Scientist: The target is WAPL (Wings apart-like protein) from Andropogoneae: MEAEEYGEMMESVDEVTFALDELRPAAQKRTRRASLLALRGICASAERRRVLRSQGLVQQIIDAILVLDIDDPPCAIAAGALLFVLASDVSTS

The starting antibody Fv, numbered sequentially along each chain, is: VH: QVQLQQSGAELVKPGASVKLSCKASGYASTSPYSYWVKQRPGQGLEWIGEITIPRDKTNFNEKFKSKATLTVDKSSSTAYMQLSSLTSEDSAVYYCTRGIVLDYWGQGTLVTVSA VL: DIQMTQSPASLSVSVGETVTITCRASENVGKYLAWYQQKQGKSPQLLVYAVSVLADGVPSRFSGSGSGTQYSLKINSLQSEDFGSYYCQHSYTESITFGGGTKLEIK

Co-folded model of the target and the binder:
């Protein structure tokens, strides 16, 4: 793995872990929404999803969404899209 | 494979301090949250506090704010808890745990405070 | 602080019976409610989170339910490996609190 590729991989891991910290139950609705949108953006890339899965972060994203008490439609839509895309990868092995 | 490995049992005198460690490996090492839990013999579980690894932010159970100090060494994926001014009330098993939903638990470290 | 009151404190039952353990929160904790199992001499293990979501590998005879301030863990057709202690836990605020526990003993 080239140094530039490794650096980009660690940036994805860092971006996800910061976004997960922003999804704490006490987080404000606005902060939660921004974090879900950020995660959706990161997880739109199959390459980045593969990296996150190798680091065990896909399951942590799923768990974070499932614990959230979402009653805000934009957050619910973003969370649903995330769960759909992440669950689809599991079926491929 | 062991995901959270805690340091060995401690036998200490009242008034001393002890520093417990919890090394994460595998998927546990990328979790953004690290927690500590106390269990006295024959008693229930008591949350001590947490440290968020991305930001090094701590939150404590008020009961333990002056008793416990939480730190993390990101390069070794090791969390630490220091307990100060030990008394017999501090004799317990101490667990580290990680995960969004506390799905990784260490084996526990027994601390015995004996005069 | 949110208080978690668990009942019963202990229960003596036979294999094959159905058991319900309850947890009452002093305030609404929403979906931020989990259940743990601890066997004698072992670390706690997650059973249920988000009120009703089973953790990976947990048998379907376990189920969680509830809302607001009242929550339950149900074990259908109890098995010999289910004996031990059970704890509820909230994470609604920055402060985490466990219930006092329920010890499930063989009759």
């Amino acid at each position: 793995m080239e140094a530039e590729e490794y650096g980009e991989m660690m940036e994805s891991v860092d971006e996800v872990t910061f976004a997960l910290d922003e999804l704490r139950p006490a987080a404000q609705k606005r902060t939660r929404r921004a974090s879900l949108l950020a995660l959706r953006g990161i997880c739109a890339s199959a390459e980045r999803r593969r990296v996150l899965r190798s680091q065990g972060l896909v399951q942590q994203i799923i768990d974070a969404i499932l614990v959230l008490d979402i009653d805000d439609p934009p957050c619910a839509i973003a969370a649903g899209a995330l769960l759909f895309v992440l669950a689809s990868d599991v079926s491929t092995s | 494979q062991v995901q959270l490995q805690q340091s060995g049992a401690e036998l200490v005198k009242p008034g001393a301090s002890v520093k417990l460690s919890c090394k994460a490996s595998g998927y546990a090492s990328t979790s953004p949250y690290s927690y500590w839990v106390k269990q006295r013999p024959g008693q229930g579980l008591e949350w001590i506090g947490e440290i968020t690894i991305p930001r090094d932010k701590t939150n404590f159970n008020e009961k333990f704010k002056s008793k416990a100090t939480l730190t993390v060494d990101k390069s070794s994926s090791t969390a630490y808890m220091q307990l100060s001014s030990l008394t017999s009330e501090d004799s317990a098993v101490y667990y580290c745990t990680r995960g969004i939903v506390l799905d990784y638990w260490g084996q526990g470290t027994l601390v015995t405070v004996s005069a | 602080d949110i208080q978690m009151t668990q009942s019963p404190a202990s229960l003596s039952v036979s294999v094959g019976e159905t058991v319900t353990i309850t947890c009452r929160a002093s305030e609404n904790v929403g979906k931020y409610l989990a259940w743990y199992q601890q066997k004698q001499g072992k670390s706690p293990q997650l059973l249920v989170y988000a009120v009703s979501v089973l953790a990976d590998g947990v048998p379907s005879r376990f189920s969680g339910s509830g809302s607001g301030t009242q929550y339950s863990l149900k074990i259908n057709s109890l098995q010999s490996e289910d004996f031990g202690s059970y704890y509820c836990q909230h994470s609604y605020t920055e402060s985490i609190t466990f219930g006092g526990g329920t010890k499930l003993e063989i009759k």

Colleague: All structures and effects on binding here are model predictions, not laboratory measurements.

Scientist: What about heavy-chain P54V and R55K? Pro54 touches target Thr17 and Phe18; Arg55 touches target Phe18 and salt-bridges Asp21 and Glu22.

Colleague: Predicted affinity falls sharply, and no reliable pose emerges. Lysine keeps the charge but may not span both acids as arginine does.

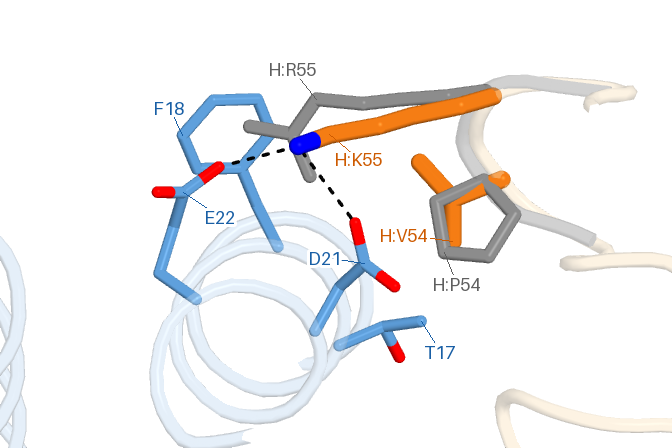
Heavy-chain R55K and P54V (old gray, new orange) beside target Thr17, Phe18, Asp21 and Glu22 (blue). Throughout, dashed lines are the polar contacts of just the one model drawn; the discussion ignores those that don't recur across predictions.

Scientist: From the start again, heavy-chain I100L and light-chain A50L? Ile100 contacts target Gln60, Asp63 and Ala64; Ala50 meets target Val67.

Colleague: This ranks far worse, and the model cannot place it confidently. Altered branching or added bulk may fit this helix poorly.

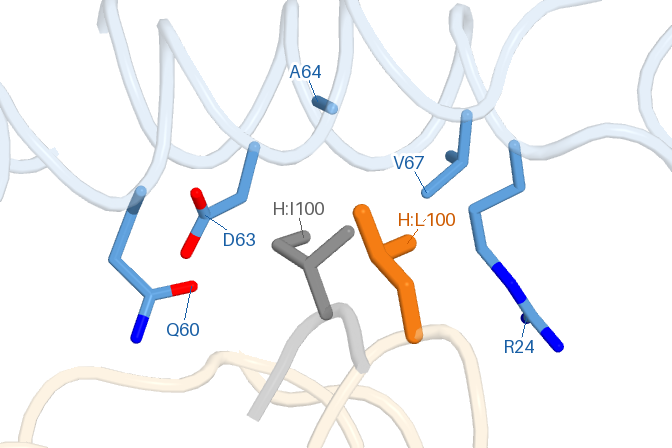
Heavy-chain I100L near target Gln60, Asp63 and Ala64.

Scientist: Take heavy-chain S31L, E50N and R55S with light-chain Y32F. Ser31 grazes target Gln60, Glu50 and Arg55 form salt bridges, and Tyr32 contacts target Pro25 and Val67 through Asp69.

Colleague: It is much less likely to bind, by the model, with no dependable structure. Losing charged partners for target Arg24, Asp21 and Glu22 is a plausible cause.

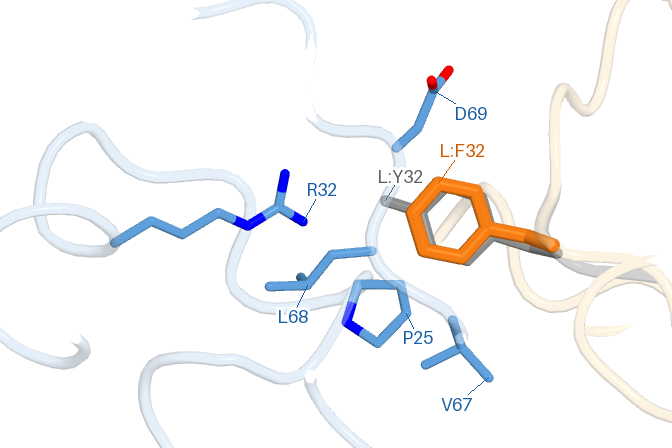
Light-chain Y32F near target Pro25, Val67 and Asp69.

Scientist: And heavy-chain Y33F with light-chain K31R? Both old residues hydrogen-bond to target backbone: Tyr33 at Leu20 and Asp21, Lys31 at Leu68.

Colleague: Predicted affinity rises, making this the running best. Phe33 loses those bonds but still rests against target Asp21 and Arg24, while Arg31 bonds to target Leu66's backbone. The hydroxyl seems dispensable, though either mutation could explain the gain.

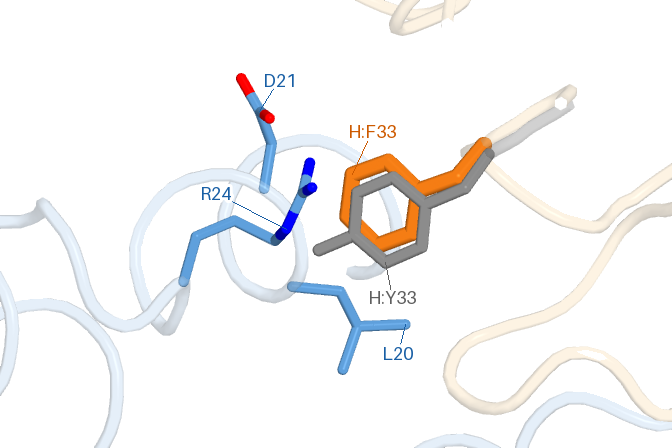
Heavy-chain Y33F beside target Leu20, Asp21 and Arg24.

Scientist: Next, heavy-chain R55Y and G99N? Arg55 pairs with target Asp21 and Glu22; Gly99 just reaches target Gln60.

Colleague: The variant is predicted to bind far worse, and its placement is uncertain. Tyrosine cannot form those salt bridges, and asparagine may crowd the glycine's position.

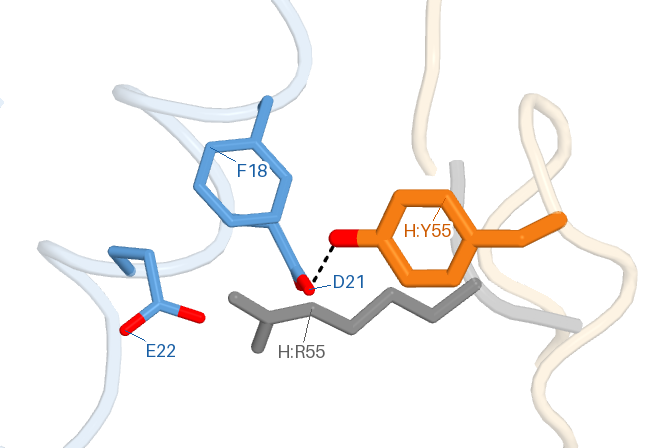
Heavy-chain R55Y beside target Phe18, Asp21 and Glu22.

Scientist: What of heavy-chain I100Y and light-chain Y49H? Ile100 touches target Leu20, Gln60, Asp63 and Ala64; Tyr49 hydrogen-bonds to target Asp63 and touches Leu66.

Colleague: This ranks better, so both are carried forward. Tyr100 adds contact with target Arg24 and a backbone hydrogen bond to Gln60, which heavy-chain Asp103 now also bonds. His49 simply rests on target Asp63, and light-chain Tyr32 loses target Leu68 and Asp69. The large ring at 100 may fill the space between helices better, but it isn't tested alone.

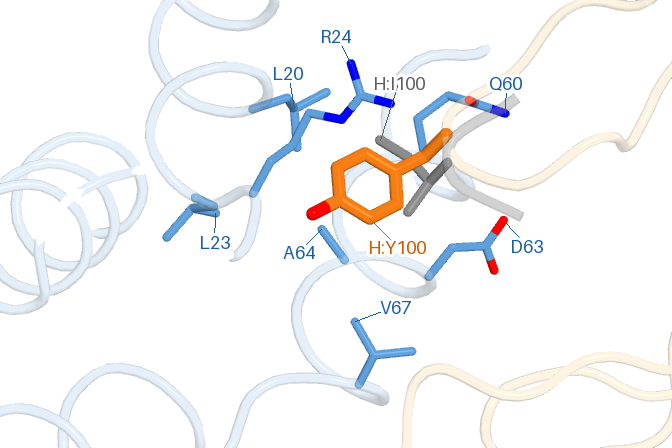
Heavy-chain I100Y among target Leu20, Arg24, Gln60 and Asp63.

Scientist: Then heavy-chain G99P and light-chain V53A? Gly99 skims target Gln60, and Val53 lies against target Leu66.

Colleague: It is expected to be a much weaker binder, without a trustworthy pose. Proline may distort the loop, while alanine offers less hydrophobic surface.

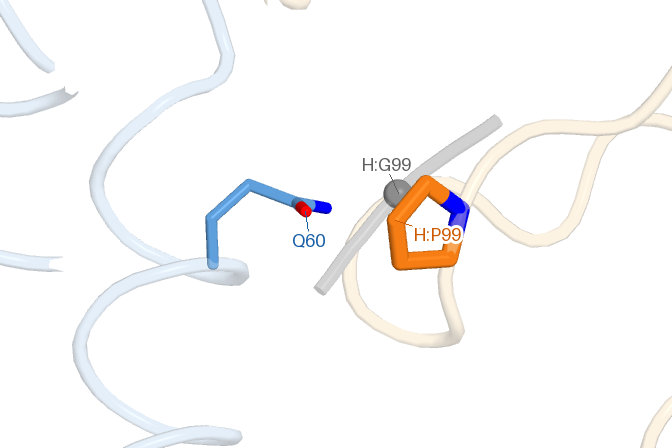
Heavy-chain G99P near target Gln60, overlaid on the earlier design's pose.

Scientist: Consider heavy-chain S31L and P32D with light-chain Y32F and Y92W. Ser31 grazes target Gln60; Pro32 contacts target Thr17, Leu20 and Gln60. Tyr32 meets target Val67 and Pro25, the latter also brushed by Tyr92.

Colleague: Predicted affinity drops steeply. No clear pose identifies the cause, though aspartate's charge may be unwelcome beside target Leu20.

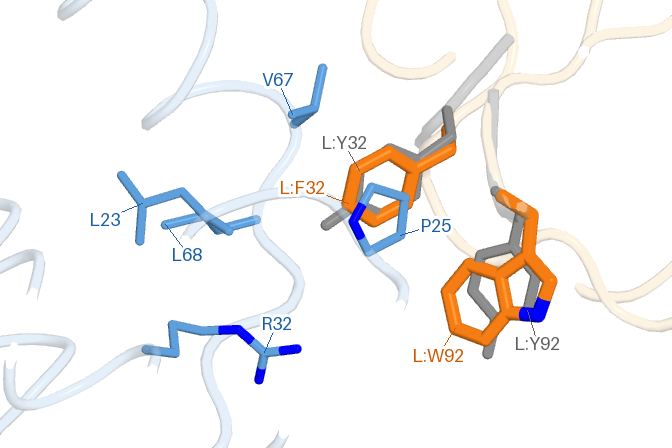
Light-chain Y32F and Y92W near target Pro25 and Val67.

Scientist: How about heavy-chain T52S, I53F, R55S and K57T? Thr52 touches target Asp21, Arg55 and Lys57 both salt-bridge it, and Ile53 skims target Thr17.

Colleague: That ranks far worse, with the complex unresolved. Removing two positive charges facing an acidic patch probably hurts.

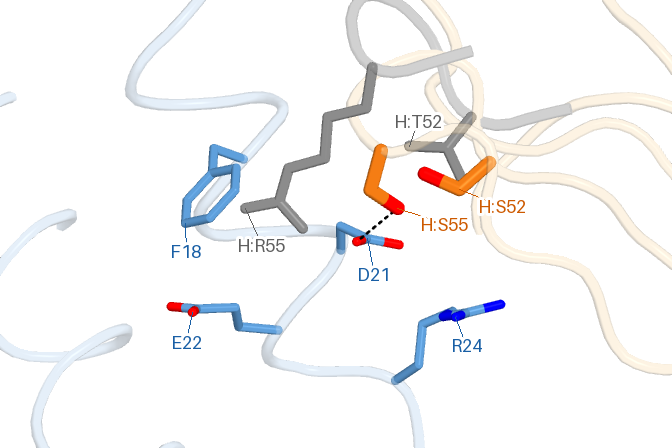
Heavy-chain R55S and T52S near target Phe18, Asp21 and Glu22.

Scientist: And heavy-chain S31T, T52I and P54V with light-chain Y92L? Ser31 and Tyr92 hardly reach target Gln60 and Pro25, respectively. Thr52 meets target Asp21, and Pro54 target Thr17 and Phe18.

Colleague: It is predicted to bind better and becomes the running best. Thr31 and Leu92 settle against those partners, Ile52 retains target Asp21, and Val54 adds target Asp14. Fuller packing may help. Valine's acceptance here also casts suspicion on R55K in the first variant.

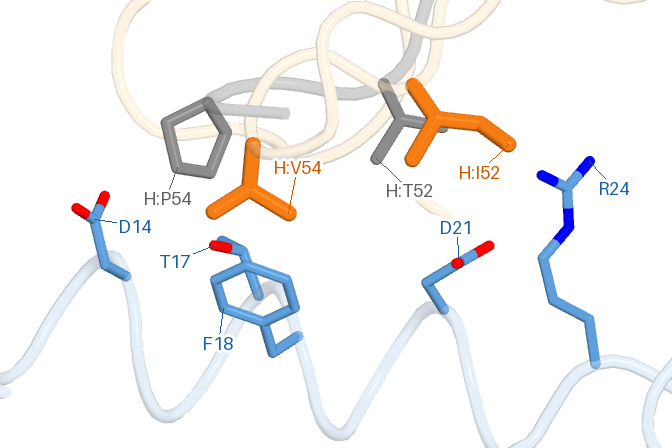
Heavy-chain P54V and T52I beside target Asp14, Thr17, Phe18 and Asp21.

Scientist: Now heavy-chain I52D and light-chain R31K? Ile52 contacts target Asp21; Arg31 bonds to target Leu66's backbone and touches Val67.

Colleague: Binding becomes far less likely, by the model, which finds no convincing arrangement. Asp52 would plausibly repel target Asp21, though the shorter lysine may contribute.

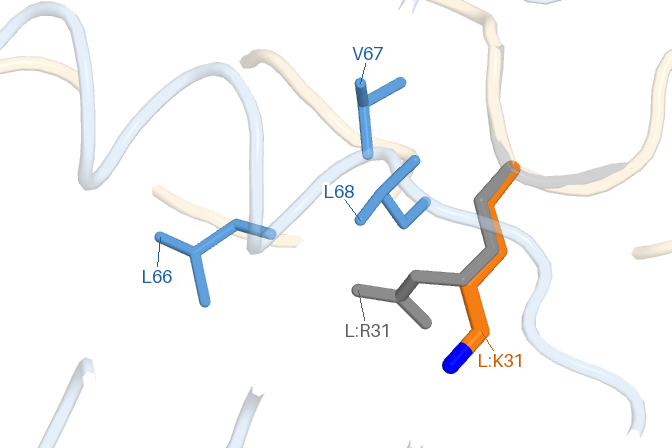
Light-chain R31K near target Leu66, Val67 and Leu68, overlaid on the earlier design's pose.

Scientist: What about the reversions heavy-chain T31S and light-chain L92Y? Thr31 sits against target Gln60, Leu92 against target Pro25.

Colleague: Predicted affinity is about unchanged, and the running best stays. Both contacts become marginal again, suggesting the earlier gain comes from heavy-chain Ile52, Val54 or both.

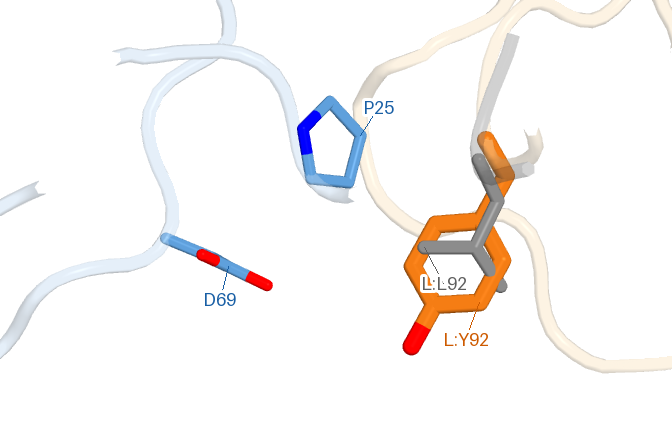
Light-chain L92Y near target Pro25 and Asp69.

Scientist: And heavy-chain R55Q with light-chain Y32L? Arg55 touches target Phe18 and bridges Asp21 and Glu22; Tyr32 contacts target Pro25 and Val67.

Colleague: This ranks worse. Leu32 keeps both contacts, but Gln55 only hydrogen-bonds to target Asp21. Heavy-chain Val54 loses target Asp14 and Thr17, and light-chain Glu94 loses target Ala26. A neutral amide seems an incomplete substitute for arginine.

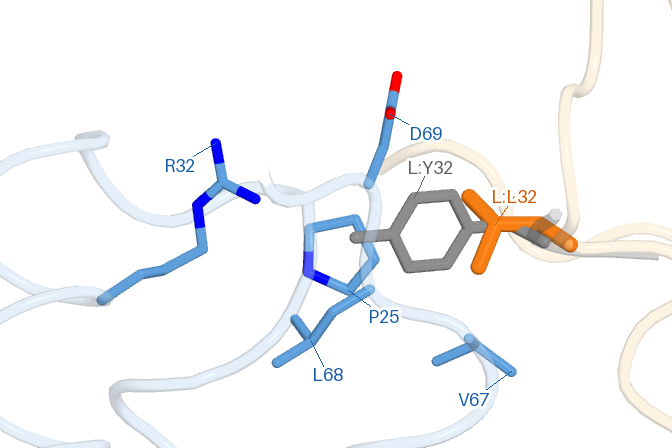
Light-chain Y32L beside target Pro25 and Val67.

Scientist: Take heavy-chain T30K, F33Y, I52V and R55L. Thr30 bonds to target Gln55's backbone and touches Leu57; the other three all contact target Asp21.

Colleague: A much weaker binder is expected, with no credible pose. Removing arginine's salt bridges is again a suspect, among four simultaneous changes.

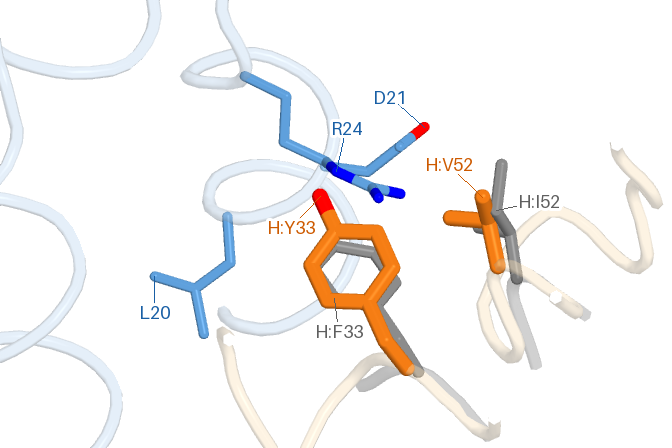
Heavy-chain F33Y and I52V near target Leu20, Asp21 and Arg24, overlaid on the earlier design's pose.

Scientist: What of heavy-chain Y100F and light-chain A50Y? Tyr100 contacts target Leu20, Arg24, Gln60, Asp63 and Ala64; Ala50 meets target Leu66 and Val67.

Colleague: Predicted affinity falls greatly. Phe100 preserves those contacts, but Tyr50 keeps only target Val67. Light-chain Arg31 loses target Leu66 and Val67, and light-chain His49 loses target Asp63. Bulk at 50 may displace them, although the missing hydroxyl could also matter.

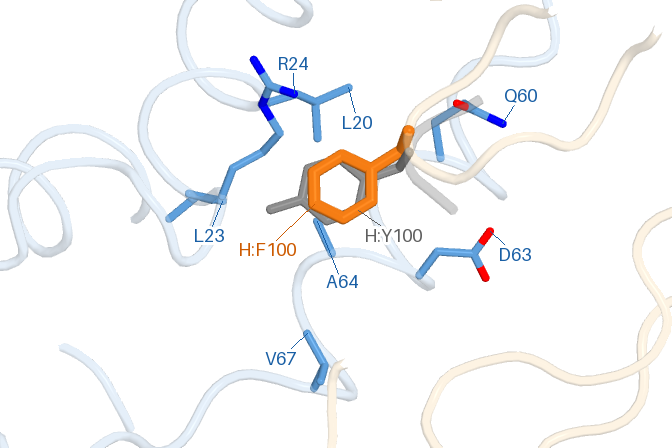
Heavy-chain Y100F among target Leu20, Arg24, Asp63 and Ala64.

Scientist: And heavy-chain G99A with Y100F? Gly99 brushes target Gln60, while Tyr100 spans target Leu20, Arg24, Asp63 and Ala64.

Colleague: It ranks far worse. Ala99 still hardly reaches target Gln60, and Phe100 trades target Asp63 for Val67. Heavy-chain Val101 gains target Asp63, but heavy-chain Pro32 and Asp103 lose target Gln60, and heavy-chain Val54 loses target Asp14. The methyl may shift the loop, yet both Phe100 variants fare badly, so the hydroxyl may count too.

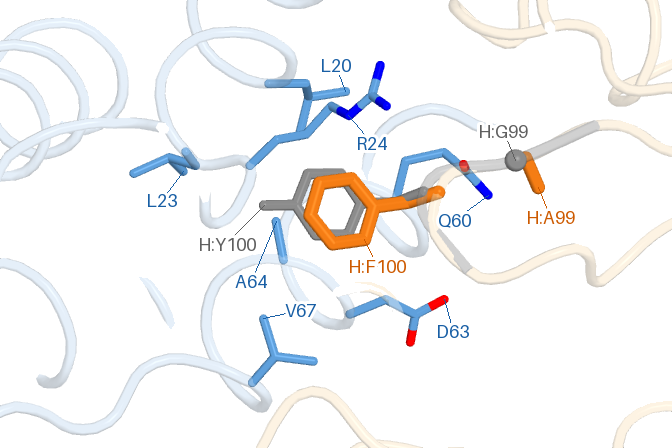
Heavy-chain Y100F and G99A near target Arg24, Gln60 and Val67.

Scientist: Which design is best overall?

Colleague: The one carrying heavy-chain S31T, Y33F, T52I, P54V and I100Y with light-chain K31R, Y49H and Y92L. It is predicted to bind far better than the start, with a confidently modelled interface: VH: QVQLQQSGAELVKPGASVKLSCKASGYASTTPFSYWVKQRPGQGLEWIGEIIIVRDKTNFNEKFKSKATLTVDKSSSTAYMQLSSLTSEDSAVYYCTRGYVLDYWGQGTLVTVSA VL: DIQMTQSPASLSVSVGETVTITCRASENVGRYLAWYQQKQGKSPQLLVHAVSVLADGVPSRFSGSGSGTQYSLKINSLQSEDFGSYYCQHSLTESITFGGGTKLEIK

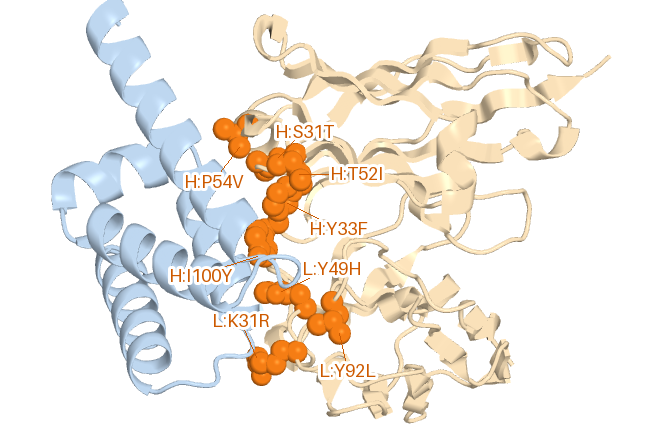
The final complex, target pale blue and binder pale orange, with mutated side chains as orange spheres.

Scientist: So what does this target want?

Colleague: The predictions favor complementary charges: heavy-chain Arg55 against target Asp21 and Glu22, and heavy-chain Glu50 against target Arg24. Around them, they favor hydrophobic heavy-chain Pro32, Phe33, Ile52 and Val54 along the target's Asp14 to Arg24 stretch, with heavy-chain Tyr100 between the helices. On the light chain, they favor Arg31 reaching target Leu66's backbone, Tyr32 against target Pro25, and small Ala50 beside target Val67.

They argue against replacing heavy-chain Arg55, Gly99 or Tyr100, placing acids at heavy-chain 32 or 52, and enlarging light-chain Ala50, though each warning rests on variants with several mutations.